Designing an antibody Fv against a Rhodospirillales SH3 domain-containing protein

The target is an SH3 domain-containing protein from Rhodospirillales, possibly a single domain of it. The site spans strands and loops and is rich in tryptophans and acidic residues.

Target sequence: MQSWTQSYSPALSVRAGETVTLGAKDADWPEWIWCRNSEGLGGWLPASSLSSQTEGEAAKLLTDFDTIELTVKEGEELEGVEERGGWIWCRSHIGMEGWVPLDHVEPFDPS

Starting heavy and light variable domains: VH: EVQLQQSGTVLARPGTSVKMSCKASGYTITNYVIHWVKQRPGQGLEWIGSIKMKDGDTNYKQKFKGKAKLTAVTSASTAYMEVNSLTNEDSAVYYCTRRLPLIGFLYWGQGTLVTVSA VL: DIQMTQTTSSLSASLGDRVTIGCRASQDVDYNRNWYQQKPDGAVRLLIYYPSRLASGVPSRFSGSGSGTHFSLTISNLEQEDIGTYFCHQYYENNNTFGSGTKLEIK

Residues are numbered sequentially along each chain, not by an antibody convention. Every structure and every effect on binding here comes from computation, with nothing measured in the laboratory. Each step is made on the running best, and its edits are carried forward only if they improve on it.

What does light N32L + R53G, in CDR-L1 and CDR-L2, do to the starting design? Predicted affinity is higher, and this becomes the running best. Light N32 has no steady contact, whereas leucine rests against target W44. Glycine gives up most of the arginine's contact with target S7, and light Y31 gains target G23. Covering a tryptophan with a nonpolar side chain is a plausible benefit, but neither edit is tested alone.

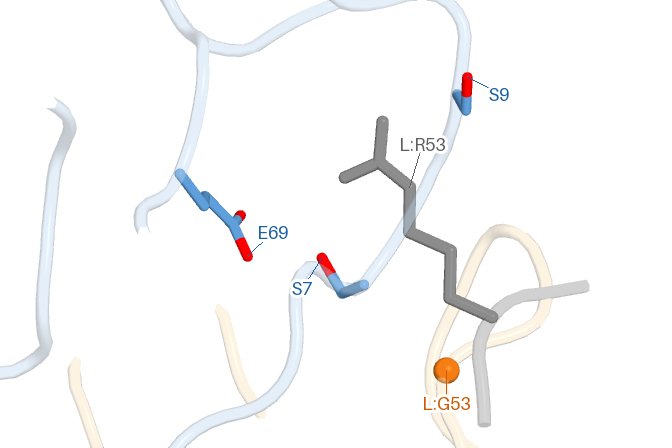
Light R53G near target S7, S9 and E69, with the old side chain gray, the new one orange and target residues blue. Throughout, dashed lines are the polar contacts of just the one model drawn; the text follows the consensus of the predictions, so the two can differ.

How does heavy R98Y + light L32G, in CDR-H3 and CDR-L1, compare? Predicted binding is about the same. Tyrosine replaces the salt bridge to target D103 with a hydrogen bond and packing, while glycine lets go of target W44. The pose shifts, trading other contacts too. Either both edits are tolerated or their effects offset each other.

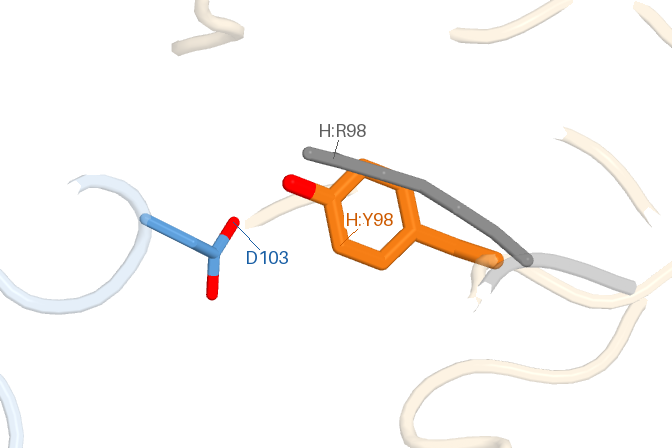
Heavy R98Y beside target D103.

What happens with light P51W, in CDR-L2? Predicted affinity hardly moves. Proline lies against target Y8, but the much larger tryptophan only grazes target S9. In a shifted pose, light D28 gains a salt bridge to target R36 and heavy Y107 loses its hydrogen bond to target H104, among other exchanges that may cancel out.

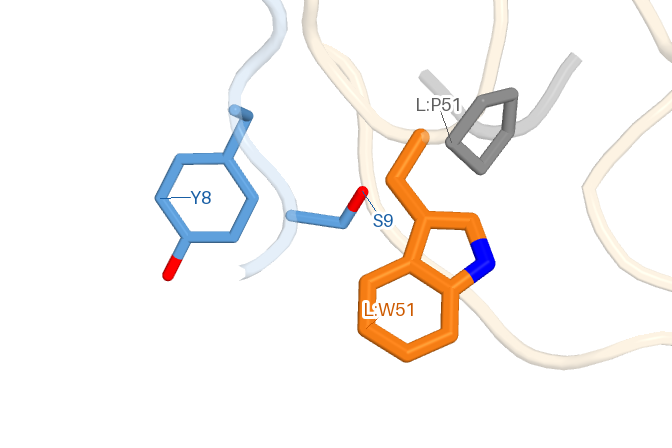
Light P51W near target Y8 and S9.

How does light Y31V + E93L, in CDR-L1 and CDR-L3, fare? The calculation shows no real preference. Valine retains contact with target W34 but gives up target G23, A24 and W44, including a hydrogen bond to the A24 backbone. Leucine removes a negative charge close to target E55. Relief of that repulsion might pay for the lost packing, though the pair cannot establish this.

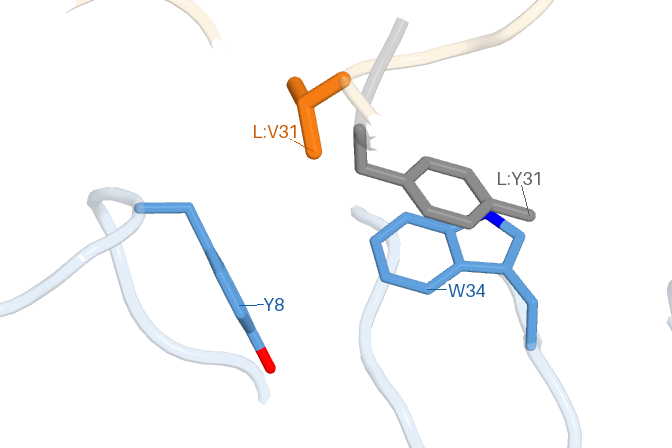
Light Y31V near target Y8 and W34, with the old binder laid onto the new pose.

What is the effect of heavy R99E, in CDR-H3? Predicted binding is far weaker. The arginine forms salt bridges with target D26 and D28 and leans on target W29. The variant cannot be placed reliably, so its contacts are unknown, but a carboxylate facing those aspartates would probably turn attraction into repulsion.

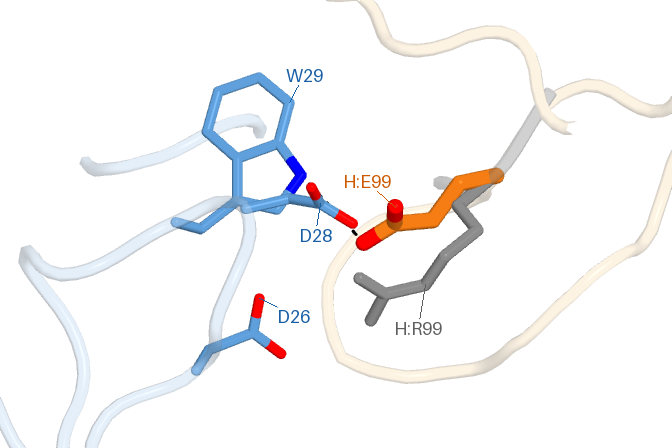
Heavy R99E with target D26, D28 and W29.

What about heavy R99H + light Y50E, the latter in CDR-L2? This pair is disfavored by the calculation. Histidine touches and hydrogen-bonds to target D28, but it is shorter than arginine and mostly neutral, and the salt bridges disappear. Light E50 exchanges the tyrosine's packing against target W34 for a backbone hydrogen bond with target Y8. Either loss could contribute.

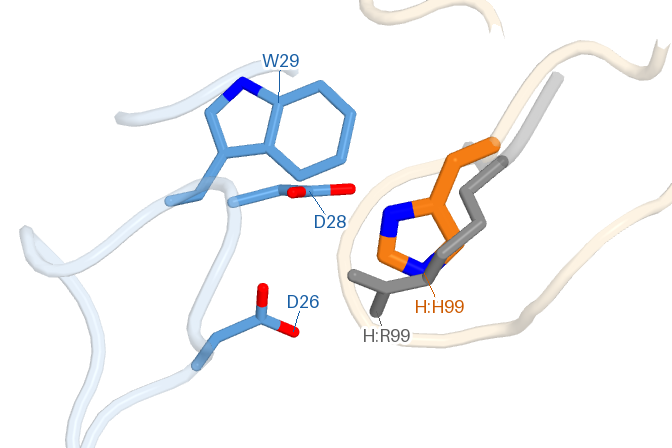
Heavy R99H with target D26, D28 and W29.

How does heavy R99F, placing a benzene ring here, compare? Predicted affinity is much lower, and no dependable pose emerges. Phenylalanine could in principle lie against target W29, but it offers the aspartates neither charge nor side-chain hydrogen bonds. Together, the replacements suggest that this position depends on arginine's pairing with the acidic loop.

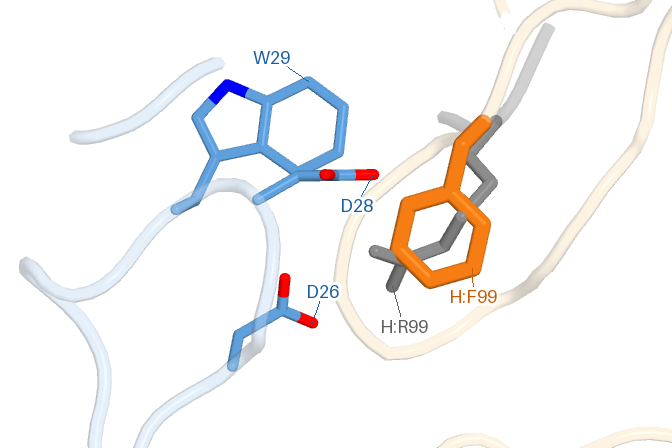
Heavy R99F laid onto the earlier design's pose, with target D26, D28 and W29.

What does light P51S do? It leaves predicted binding essentially level. Serine only brushes target S7 and Y8, loosening the proline's contact with Y8. The pose moves, and light D28 again pairs with target R36 while heavy Y107 loses its bond to target H104. With both small and large replacements tolerated, this proline seems dispensable.

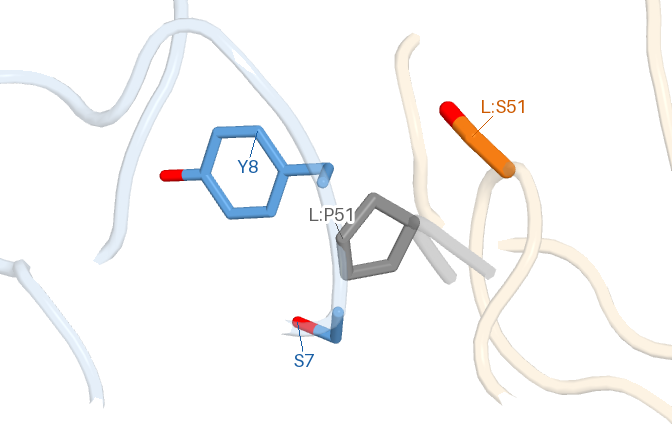
Light P51S near target S7 and Y8, with the old binder laid onto the new pose.

How does heavy P101T, in CDR-H3, turn out? Predicted affinity is about unchanged. Threonine preserves packing with target W29 and G86, loses target G85, and rests against target W87 in place of a backbone hydrogen bond to it. A similarly compact side chain appears able to fill much the same space.

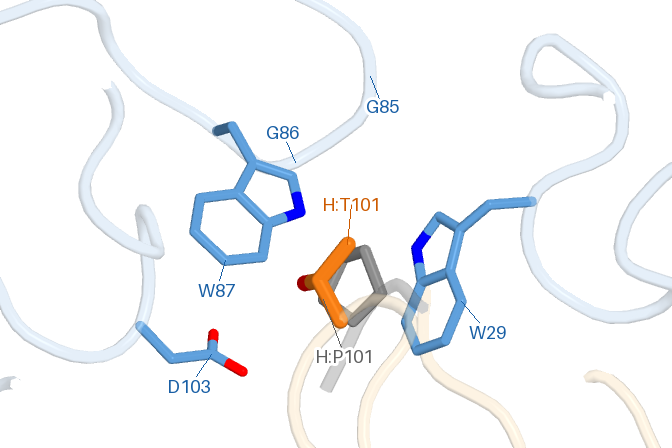
Heavy P101T among target W29, G85, G86, W87 and D103.

What follows from heavy I103M + light G53N, in CDR-H3 and CDR-L2? The pair is neither favored nor disfavored by the calculation. Isoleucine touches target W4 and W87, while methionine keeps only W4. Asparagine settles against target S7 and hydrogen-bonds to its backbone, so a gain on one chain may balance a loss on the other.

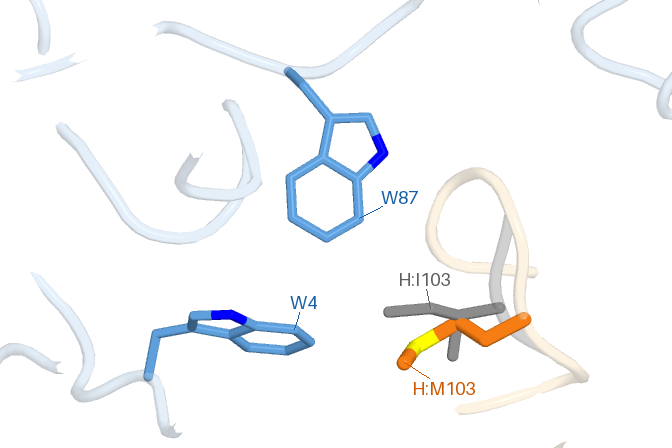
Heavy I103M with target W4 and W87.

What does heavy I29S, in CDR-H1, change? Predicted binding stays much as it was. Isoleucine meets target L102, and the small, polar serine finds no lasting partner. That hydrophobic contact apparently contributes little.

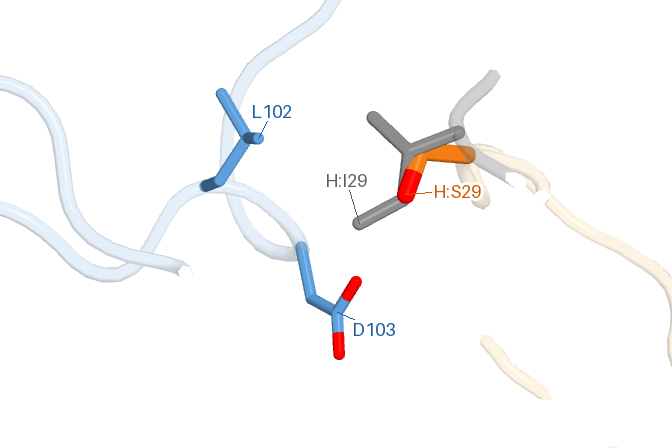
Heavy I29S near target L102 and D103.

And heavy Y27L, in the same loop? It is predicted to weaken binding. Both tyrosine and leucine merely skim target D103, so the contacts do not explain the result. The ring may help support the loop's shape, but that is conjecture.

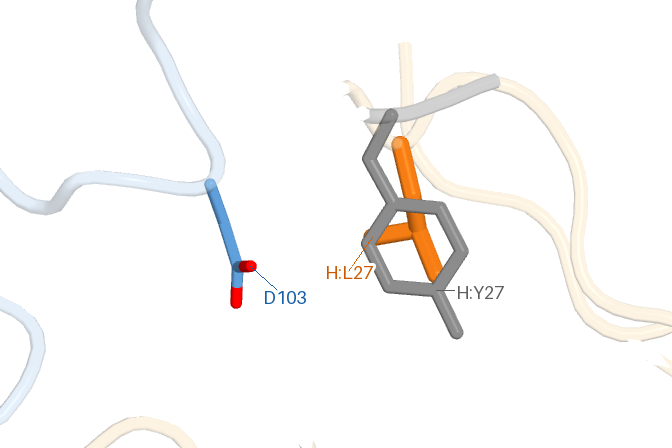
Heavy Y27L beside target D103.

How does light L32D + Y92P, in CDR-L1 and CDR-L3, fare? Predicted affinity is lower. Aspartate loses the leucine's contact with target W44, and proline loses the tyrosine's packing with target A24 and E55 and its hydrogen bond to E55. Light Y31 also releases target G23 and A24. A charge beside a nonpolar patch or a proline constraining the loop could be responsible, and this step cannot separate them.

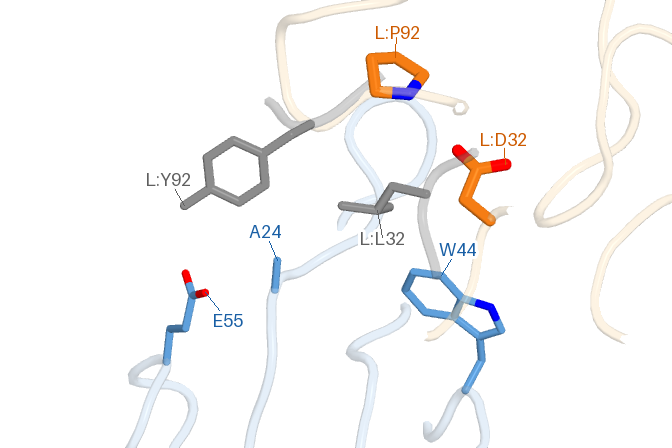
Light L32D + Y92P with target A24, W44 and E55.

What is the effect of heavy I103K? It is predicted to strengthen binding, and joins light N32L + R53G in the running best. Lysine keeps contact with target W4 and W87 and adds a hydrogen bond to target S7. Its hydrocarbon stem probably does the isoleucine's job while its amine reaches a polar partner, a combination methionine lacks. Elsewhere, heavy Y32 meets target W29 and light Y50 meets target Y8, though some other packing is lost.

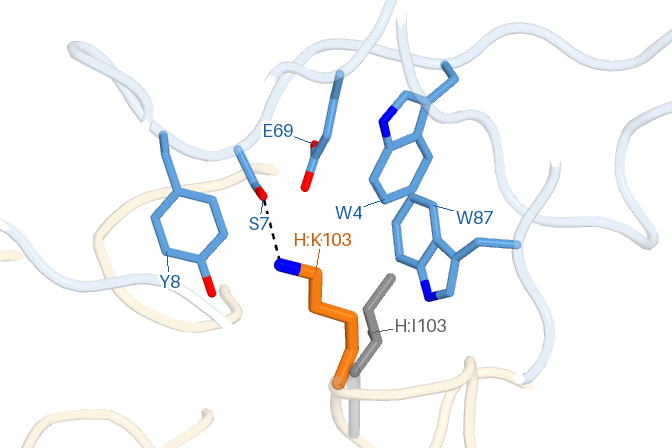
Heavy I103K among target W4, S7, Y8, E69 and W87.

What happens with light Y92L? Predicted affinity is about equal to that of the running best. Leucine keeps none of the tyrosine's contacts with target A24 and E55, while new ones appear elsewhere, including a hydrogen bond from heavy Y32 to target D103. This suggests that losing the tyrosine's contacts is not enough to explain the setback with light L32D + Y92P.

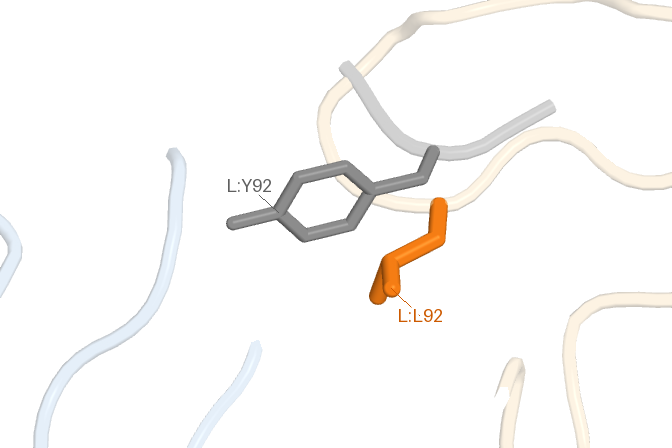
Light Y92L, with the old binder laid onto the new pose.

How does heavy L102F, in CDR-H3, compare? Predicted binding is weaker. Leucine nestles among target D26, W32, W44 and W87. Phenylalanine still touches those tryptophans and makes a backbone hydrogen bond with target D26, but heavy P101 loses its backbone bond to target W87 and heavy K103 loses its packing there. The larger ring may push its neighbors out of place.

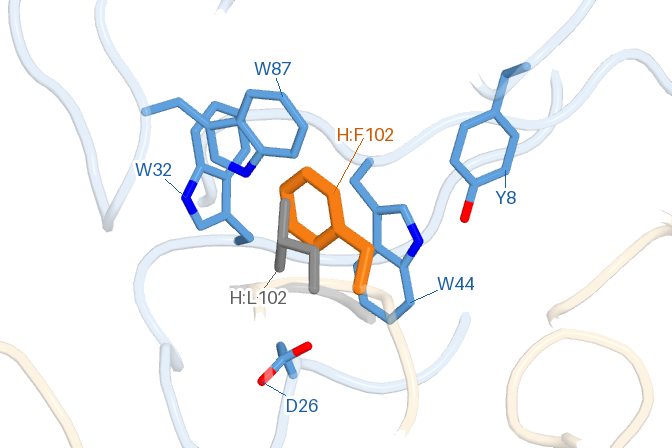
Heavy L102F among target Y8, D26, W32, W44 and W87.

The best design overall carries light N32L + light R53G + heavy I103K. Its predicted binding is far stronger than that of the start, and its interface is modelled with moderate confidence.

Final sequences: VH: EVQLQQSGTVLARPGTSVKMSCKASGYTITNYVIHWVKQRPGQGLEWIGSIKMKDGDTNYKQKFKGKAKLTAVTSASTAYMEVNSLTNEDSAVYYCTRRLPLKGFLYWGQGTLVTVSA VL: DIQMTQTTSSLSASLGDRVTIGCRASQDVDYLRNWYQQKPDGAVRLLIYYPSGLASGVPSRFSGSGSGTHFSLTISNLEQEDIGTYFCHQYYENNNTFGSGTKLEIK

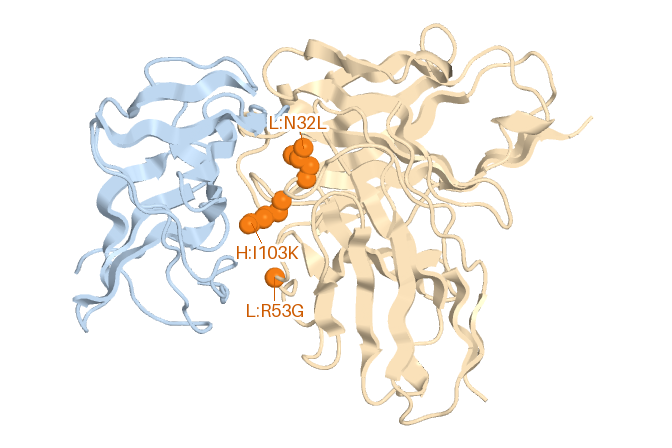
The whole final complex, with the target pale blue, the binder pale orange and side chains that differ from the start as orange spheres.

Against this target, the predictions favor an interface built around CDR-H3: arginine at heavy 99 facing target D26 and D28, leucine at heavy 102 among the tryptophans, and lysine at heavy 103 lying along target W4 and W87 while bonding to target S7. They also prefer tyrosine to leucine at heavy 27, for unclear reasons. Leucine at light 32, against target W44, is favored together with glycine at light 53, though its own share is unresolved.

The calculation tolerates the single replacements tried at heavy 29, heavy 101, light 51 and light 92. It argues most strongly against an acidic or nonpolar aromatic residue at heavy 99, and also against phenylalanine at heavy 102 and the combinations heavy R99H + light Y50E and light L32D + Y92P.